# Designing a minibinder against a MarR-family regulator

The target is a putative MarR-family transcriptional regulator from Ligilactobacillus.

Target sequence: MLDYSLNMSIDLTWFKCNMLYSRWAAKNGMGYPEMMVLYGLYAFKCSSQKEIAEHCGIVKQTVNTVVHDLEKHGLIEMTPSKTDKRSRIISLTDAGQAYAMEKIGPLLDTEKQICHQIGSDRISSAVETLDLFNVLFERNLNEV

Starting binder, the first parent sequence: ELFDFDIENSPSAQLLIRGVNALIYLYLNGDEPWTEEEFEDELRQALRGFLRSYDDDFDDDDDEEWIERQIRRVRRLVRRRRRR

Predicted starting complex, target first:
């Protein structure tokens, strides 16, 4: 028996899933970072670069590049935060909403269909397991 | 049954809720023997991380009071579940 295999199995599954999302983005004419920023804005309702980076697992510099490109194309707008003048609130414009619905909507529908085929009990169990994994990993990162 | 906060729902609140409930599960059901102090320190870190997501200058007395209030709420929940 070759493997240690539960931790490597988690890694392999995660890497495969990430690759499949990258392939989805490319098939739909997007870079992976753009798709994930749109996902954060449209699906997760994120309103700051920090929230997008945290929710989508993309480094802040990459988020910033994508956000500025979206702003240049009129798909988002940024306004100063009322509570922190250094931070910006990001919102989708009407054009941005339509664009995100076109690009992210089918992805969300695909995800719903897959989750339905697998069943809510199995999906819920997987989510709970990954939440436990994430908490323990973060604890180890914080122990220097 | 999941622990819930008396805060406005937001993407950051959703991450906090999931993280706190994962910590509660590990404390109550995990094979790892956490002390109550170790568990509550993890909760404080998660709660402080949440507050930093809104304001890097969060270190007010009100923020620390909010954190300790959440710790007390979680402590009550945990003790109730242990006695069932």
């Amino acid at each position: 028996m070759l493997d240690y295999s539960l931790n490597m199995s988690i890694d392999l599954t995660w890497f495969k899933c990430n690759m499949l999302y990258s392939r989805w983005a490319a098939k739909n004419g997007m870079g992976y970072p753009e798709m994930m920023v749109l996902y954060g804005l449209y699906a997760f309702k994120c309103s700051s670069q920090k929230e997008i980076a945290e929710h989508c697992g993309i480094v802040k510099q990459t988020v910033n590049t994508v956000v500025h490109d979206l702003e240049k194309h009129g798909l988002i707008e940024m306004t100063p935060s009322k509570t922190d003048k250094r931070s910006r609130i990001i919102s989708l414009t009407d054009a941005g909403q339509a664009y995100a619905m076109e690009k992210i909507g089918p992805l969300l529908d695909t995800e719903k269909q897959i989750c339905h085929q697998i069943g809510s009990d199995r999906i819920s169990s997987a989510v709970e397991t990954l939440d436990l994994f994430n908490v323990l990993f973060e604890r180890n990162l914080n122990e220097v | 049954e999941l622990f819930d906060f008396d805060i406005e729902n937001s993407p950051s609140a959703q991450l906090l809720i999931r993280g706190v409930n994962a910590l509660i599960y590990l404390y109550l059901n995990g094979d790892e023997p956490w002390t109550e102090e170790e568990f509550e320190d993890e909760l404080r870190q998660a709660l402080r991380g949440f507050l930093r997501s809104y304001d890097d200058d969060f270190d007010d007395d009100d923020d620390e009071e909010w954190i300790e209030r959440q710790i007390r709420r979680v402590r009550r929940l945990v003790r109730r579940r242990r006695r069932r």

Every structure and outcome on this page is computed; none has been tested at the bench.

## 1. L15F and L26S

Binding of the target by this binder after L15F and L26S is predicted to deteriorate. Both residues sit on the binder's helix 1. The model does not settle on a pose before or after the edits, so no contact can be named for either position. L15F swaps one greasy side chain for a larger aromatic one, while L26S replaces a greasy side chain with a small polar one. Lost greasy surface at 26 may contribute, but the two edits are not separated. The parent sequence stays as it is.

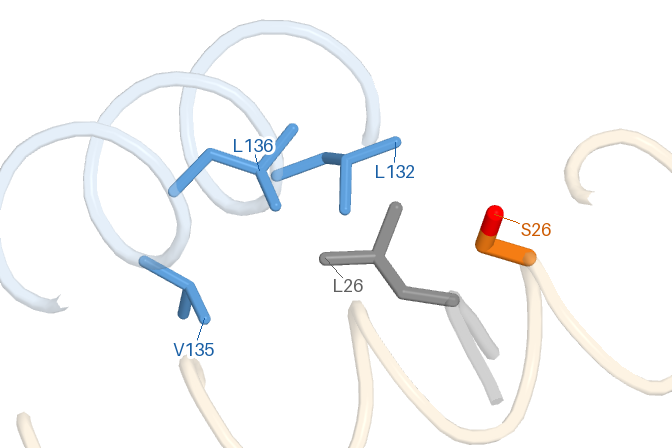
Close-up of L26S, with the old side chain in gray, the new one in orange and the target's Leu132, Val135 and Leu136 in blue. Only one of the repeated predictions is pictured each time, with dashes for its possible hydrogen bonds; the discussion ignores those that don't recur across predictions.

## 2. P11R and R18L

If I had to sum up P11R with R18L in a word, it'd be worse, on the model's prediction. Both positions are on helix 1 of the binder. One edit adds a positive charge at 11 and the other removes one at 18, so the net charge is unchanged but its placement shifts. The pose remains unreliable on both sides of the comparison, and the contacts cannot explain the result. Neither edit is kept.

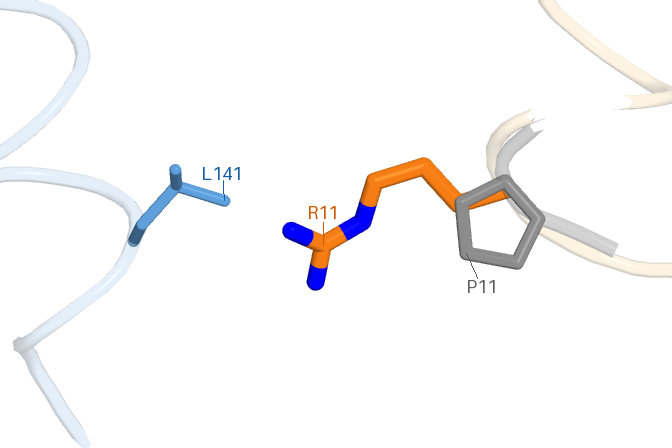
Close-up of P11R, with the old binder laid onto the new pose and the target's Leu141 drawn.

## 3. E32Q and D56N

Predicted affinity class for E32Q with D56N: unaltered. Both residues lie in binder loops, and each edit trades an acid for its neutral amide, close in size and still polar. Without a dependable pose, nothing shows whether either side chain meets the target. The small change in shape may be why so little happens, though two opposing effects could also cancel. The parent sequence carries on without these edits.

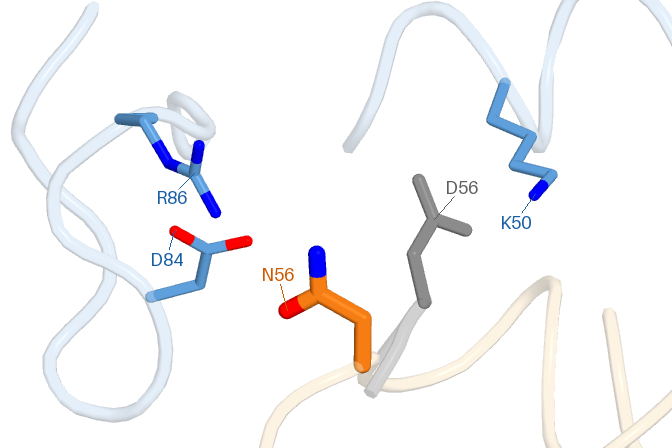
Close-up of D56N, with the target's Lys50, Asp84 and Arg86 drawn.

## 4. L26E, E32D and R52Q

Binding of the target by this binder after L26E, E32D and R52Q is expected to get worse. Residue 26 is on helix 1, 32 in a loop and 52 on helix 2. L26E puts a negative charge where a greasy side chain was, E32D only shortens an acid, and R52Q removes a positive charge. The model gives no trustworthy contacts for any of them. L26E is the most drastic change in chemistry and may do the harm, but the set cannot be divided. All three are dropped.

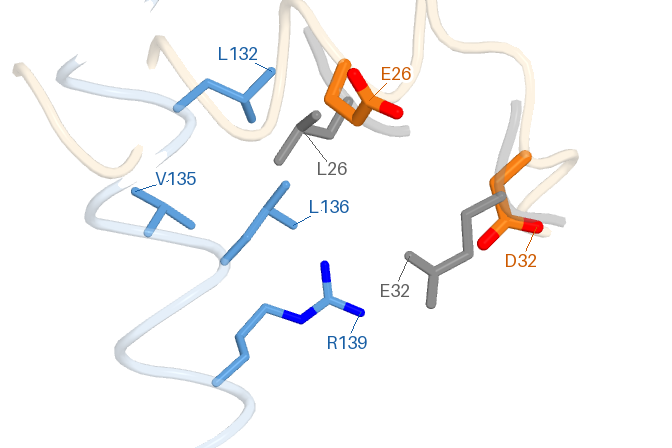
Close-up of L26E and E32D, with the target's Leu132, Val135, Leu136 and Arg139 drawn.

## 5. L15N, Y25D and S53R

If I had to sum up L15N, Y25D and S53R in a word, it'd be worse, again as a prediction. Positions 15 and 25 are on helix 1, and 53 is on helix 2. Two large, largely nonpolar side chains become polar or charged, while a small serine becomes a long, positively charged arginine. Loss of greasy surface on helix 1 is a plausible cause, yet the pose is too uncertain to show it. The parent sequence is unchanged.

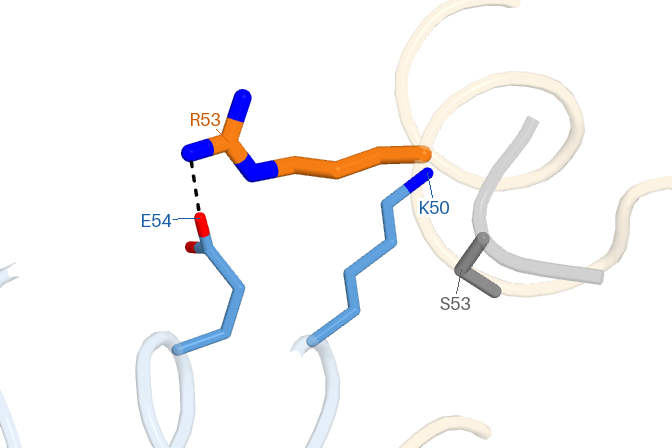
Close-up of S53R, with the target's Lys50 and Glu54 drawn.

## 6. P11I and E42R

Predicted affinity class for P11I with E42R: unaltered. Residue 11 is on helix 1 and 42 on helix 2. P11I brings in a branched, greasy side chain, and E42R reverses a charge. Neither the old nor the new residues have contacts that can be trusted, so it is unclear whether both edits are harmless or one offsets the other. They are not carried forward.

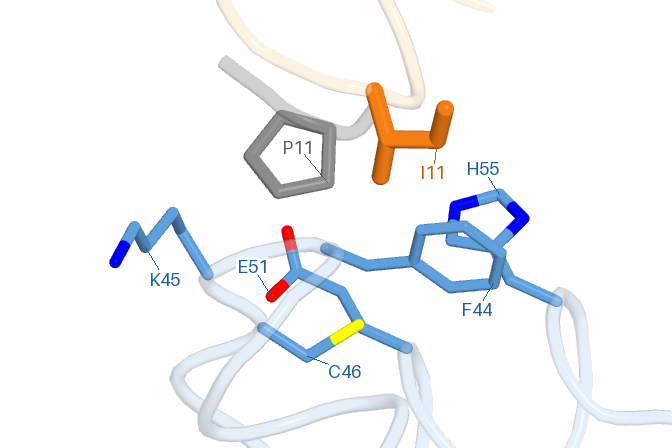
Close-up of P11I, with the target's Phe44, Lys45, Cys46, Glu51 and His55 drawn.

## 7. P11V and G19S

Binding of the target by this binder after P11V and G19S is predicted to improve. Both edits are on helix 1. Contacts now emerge where the parent sequence has none that can be relied on: the binder's Val11 lies against the target's Phe44 and His55, and Ser19 lightly meets Val135. A greasy side chain suits an aromatic neighbor like Phe44, so Val11 may be helping, though the pair is not separated. Both edits enter the parent sequence.

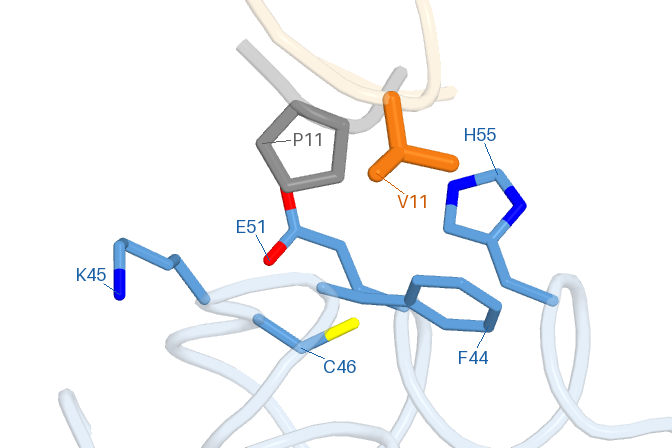
Close-up of P11V, with the target's Phe44, Lys45, Cys46, Glu51 and His55 drawn.

## 8. S53L

If I had to sum up S53L in a word, it'd be better, as far as the model can tell. Residue 53 is on helix 2, where the binder's Ser53 only grazes the target's Lys50 and Glu54. Leu53 makes fuller contact with Glu54. Because this edit stands alone, the predicted gain belongs to it, and the likely reason is the larger side chain covering more of the target. Leu53 joins the parent sequence.

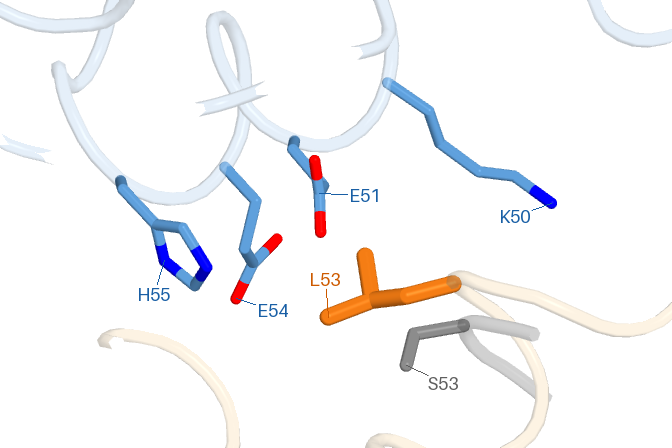
Close-up of S53L, with the target's Lys50, Glu51, Glu54 and His55 drawn.

## 9. D31P, E38V and D55G

Predicted affinity class for D31P, E38V and D55G: unaltered. Residues 31 and 55 are in loops, and 38 is on helix 2. Position 31 has no lasting contact with the target either way. Glu38 has none, while Val38 lightly meets the target's Arg139. Asp55 brushes Asp84, and Gly55 brushes both Lys50 and Asp84. These are all slight contacts, which fits the flat result. The parent sequence keeps its original residues.

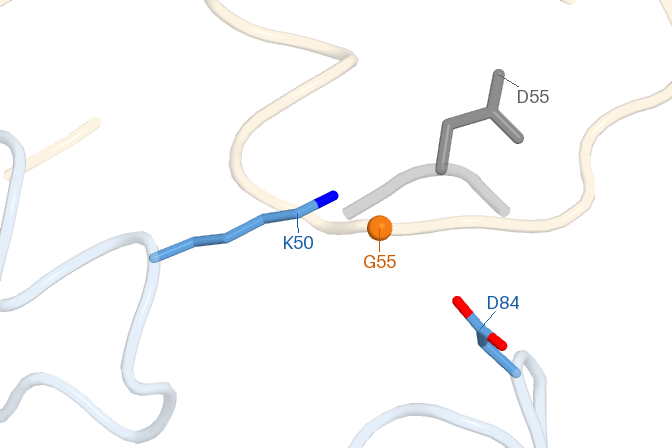
Close-up of D55G, with the target's Lys50 and Asp84 drawn.

## 10. L15A, S19R and D55G

Binding of the target by this binder after L15A, S19R and D55G is predicted to improve. On helix 1, Leu15 rests on the target's His55, and Ala15 keeps only a trace of that contact. Ser19 grazes Val135, whereas Arg19 forms a salt bridge with Glu138. In the loop, Asp55 brushes Asp84, and Gly55 instead makes a backbone hydrogen bond to Lys50. Elsewhere, Leu26 now settles against Val135 and Leu53 against Glu51. The opposite charges at 19 and 138 offer a likely reason, but the edits arrive together. All three are kept.

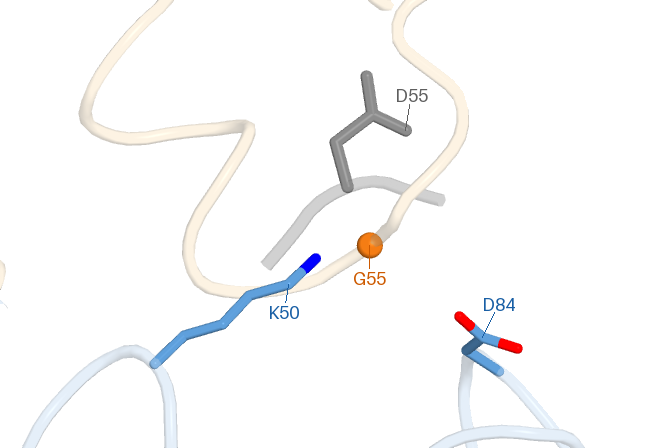
Close-up of D55G, with the target's Lys50 and Asp84 drawn.

## 11. V11L, L26V and R52K

If I had to sum up V11L, L26V and R52K in a word, it'd be worse, and by a large predicted margin. In the parent sequence, Val11 on helix 1 touches the target's Phe44 and His55, Leu26 on the same helix covers Leu132, Val135 and Leu136, and Arg52 on helix 2 makes a backbone hydrogen bond to Lys50. After these conservative-looking edits, the pose itself is no longer dependable. Small changes in side-chain size may upset the fit, but no single edit can be blamed. None is kept.

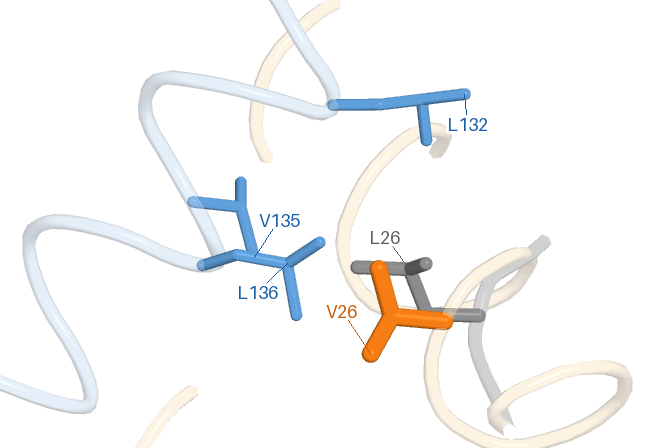
Close-up of L26V, with the target's Leu132, Val135 and Leu136 drawn.

## 12. R19L

Predicted affinity class for R19L: compromised. This helix 1 edit is tried alone. Arg19 holds a salt bridge with the target's Glu138, while Leu19 only grazes Val135. A hydrogen bond between the binder's Gln45 and the target's Asn142 also disappears. Leucine has no charge to offer Glu138, which probably accounts for much of the loss. Arg19 stays in the parent sequence.

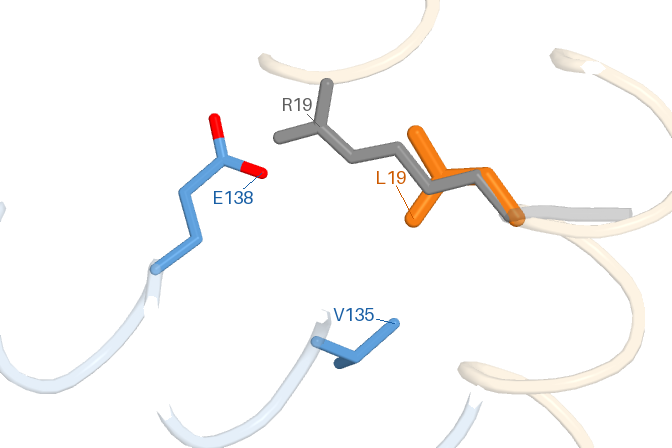
Close-up of R19L, with the target's Val135 and Glu138 drawn.

## 13. L23I and E38V

Binding of the target by this binder after L23I and E38V is predicted to improve. On helix 1, residue 23 sits against the target's Val135 both as leucine and as isoleucine. On helix 2, Glu38 has a salt bridge with Arg139, and Val38 retains only a light touch there. The contacts do not explain the gain, since a salt bridge is lost and nothing listed replaces it. Both edits enter the parent sequence.

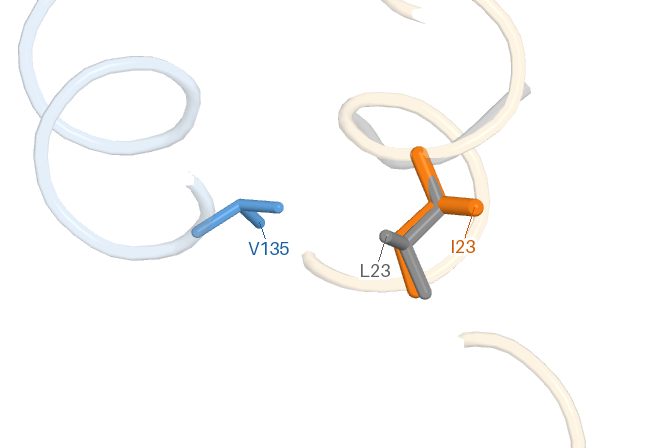
Close-up of L23I, with the target's Val135 drawn.

## 14. A15I and L26R

If I had to sum up A15I with L26R in a word, it'd be worse, with a large predicted drop. Both positions are on helix 1. Ala15 lightly meets the target's His55, and Leu26 lies across Leu132, Val135 and Leu136. With both edits in place, the model loses its reliable pose. A charged arginine is a poor match for those three greasy residues, which may be the main problem, although the larger Ile15 comes with it. The parent sequence keeps Ala15 and Leu26.

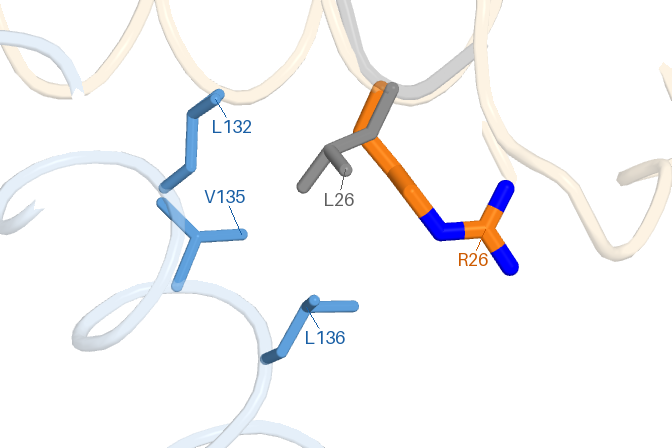
Close-up of L26R, with the variant laid onto the earlier design's pose and the target's Leu132, Val135 and Leu136 drawn.

## 15. W34F, D41E and V78A

Predicted affinity class for W34F, D41E and V78A: improved. In a loop, Trp34 leans on the target's Arg139, and Phe34 reaches Val135 and Leu136 as well. On helix 2, Asp41 has no lasting contact, while Glu41 forms a salt bridge with Arg139. Position 78, on helix 3, stays clear of the target throughout. Val38 also gains fuller contact with Arg139. Glutamate's extra length may help it meet Arg139, but the share of each edit is unknown. All three are carried forward.

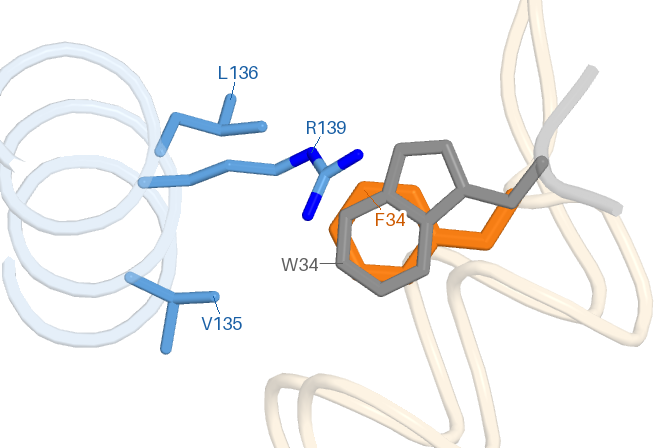
Close-up of W34F, with the target's Val135, Leu136 and Arg139 drawn.

## 16. I23E and D56S

Binding of the target by this binder after I23E and D56S is predicted to deteriorate badly. On helix 1, Glu23 still lies against the target's Val135, as Ile23 does, and adds a salt bridge with Arg139. Yet Phe34 loses Val135 and Leu136, and Glu41 loses its own salt bridge with Arg139. In the loop, Asp56 gives up a faint contact with Thr83 on becoming serine. The new acid may compete for Arg139 and disturb its neighbors. Neither edit is kept.

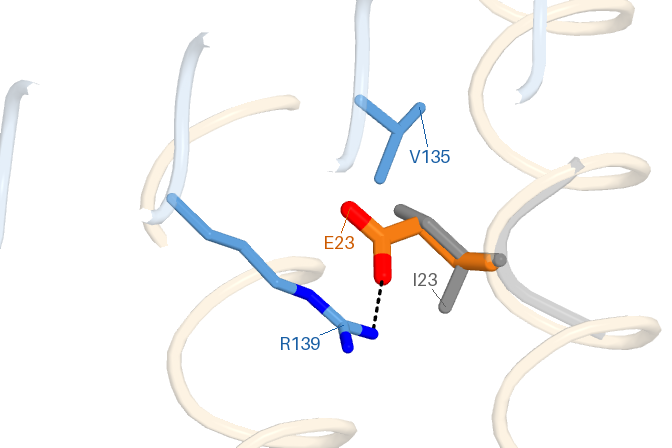
Close-up of I23E, with the target's Val135 and Arg139 drawn.

## 17. V11S, A15S and Q45S

If I had to sum up V11S, A15S and Q45S in a word, it'd be worse, by a wide predicted margin. On helix 1, Val11 covers the target's Phe44 and His55. Ser11 stays against Phe44 and its side chain hydrogen-bonds to that residue's backbone, but His55 is lost. Residue 15 loses its faint touch on His55, and Gln45 on helix 2 loses one on Asn142. Arg52's backbone hydrogen bond to Lys50 goes too. Less greasy surface at 11 is a likely factor, not an isolated one. The parent sequence is unchanged.

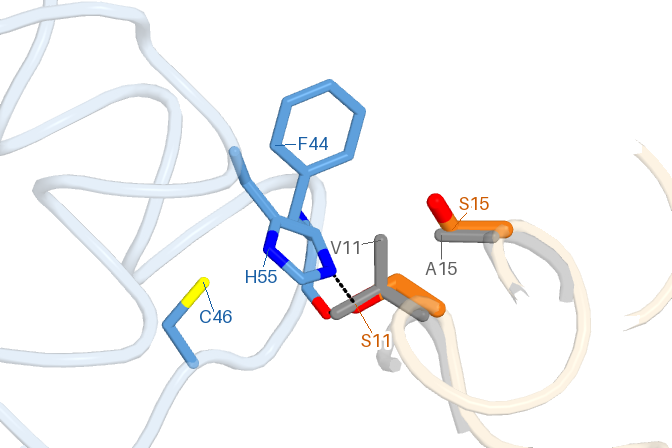
Close-up of V11S and A15S, with the target's Phe44, Cys46 and His55 drawn.

## 18. R19E and L26W

Predicted affinity class for R19E with L26W: compromised. Both are helix 1 edits. Arg19 pairs with the target's Glu138, whereas Glu19 places a like charge near it. Trp26 keeps Leu26's contacts with Leu132, Val135 and Leu136, and its side chain adds a hydrogen bond to the backbone of Leu132. Repulsion at 19 is the likelier cause, though Trp26 is not cleared by this test. Arg19 and Leu26 remain.

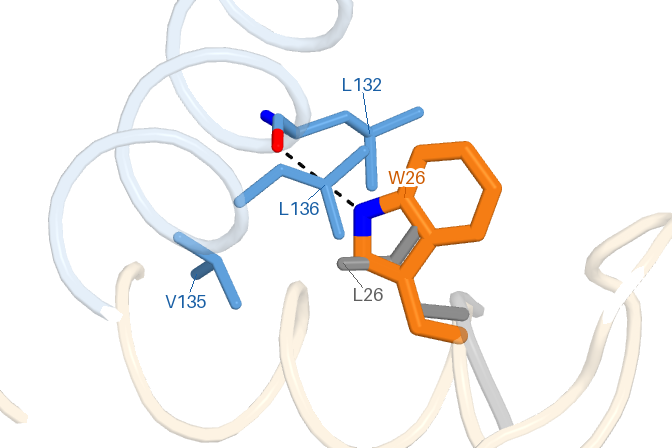
Close-up of L26W, with the target's Leu132, Val135 and Leu136 drawn.

## 19. V38E and G55D

Binding of the target by this binder after V38E and G55D is predicted to remain comparable. On helix 2, Val38 and Glu38 both lie against the target's Arg139, and the glutamate adds a salt bridge. In the loop, Gly55 brushes Asp84, while Asp55 has no lasting contact. A gain at 38 may be offset at 55, or both effects may be small. The edits are not carried forward.

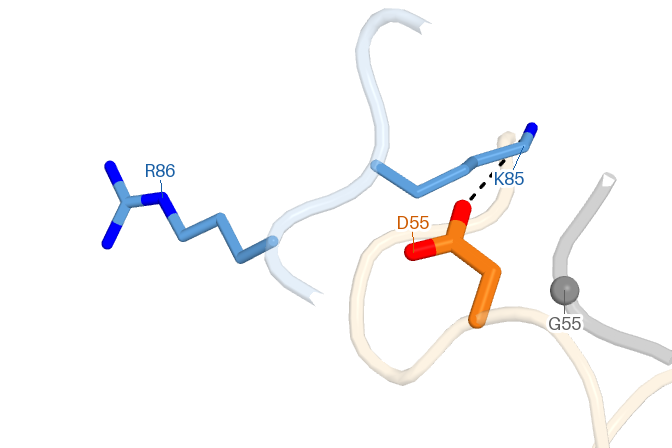
Close-up of G55D, with the target's Lys85 and Arg86 drawn.

## The best design

The overall best is the design that adds W34F, D41E and V78A to the earlier accepted edits. It is predicted to be far better than the starting binder, with a confident interface.

Final sequence: ELFDFDIENSVSAQALIRRVNAIIYLYLNGDEPFTEEVFEEELRQALRGFLRLYGDDFDDDDDEEWIERQIRRVRRLARRRRRR

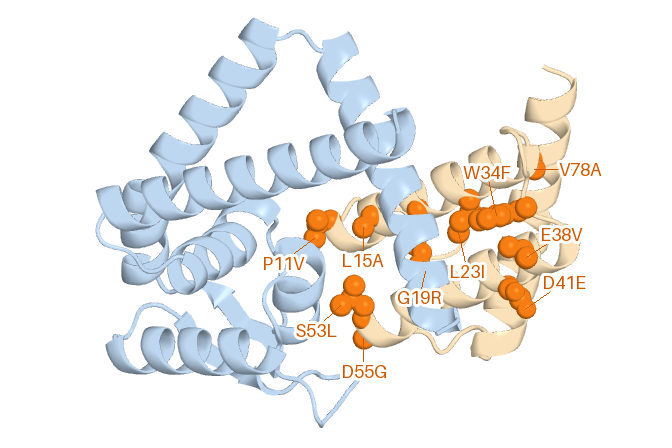
The whole final complex, with the target in pale blue, the binder in pale orange and the side chains that differ from the start as orange spheres.

## What this target wants from a binder

The predictions favor a helix 1 that combines greasy contacts with well-placed charge. Leu26 is central, covering the target's Leu132, Val135 and Leu136. Every design that replaces it, whether with a polar, charged, smaller or larger residue, is predicted to be worse, though always alongside other edits. Ile23 and Phe34 extend this greasy patch, and an acid at 23 is best avoided. Val11 suits Phe44 and His55; serine, leucine and arginine there all appear in losing combinations.

Charge should answer charge. Arg19 facing Glu138 has the clearest support, because R19L alone is predicted to weaken binding. Arg18 pairs with Asp131 in the final model, and Glu41 and Glu42 both pair with Arg139. Position 38 seems tolerant, with valine and glutamate giving similar results in mixed tests.

On helix 2, a greasy Leu53 is favored over serine by a test of that edit alone. It lies along Lys50, Glu51 and Glu54. Nearby, Arg52 contacts Lys50 through its backbone, so the value of its side chain is unclear. Position 15 appears to accept a small alanine, and the designs with isoleucine or serine there fare much worse, again with other edits present.

The broader lesson is to judge the whole interface. Glu23 and Ser11 each gain a polar contact, yet their designs are predicted to fall far behind.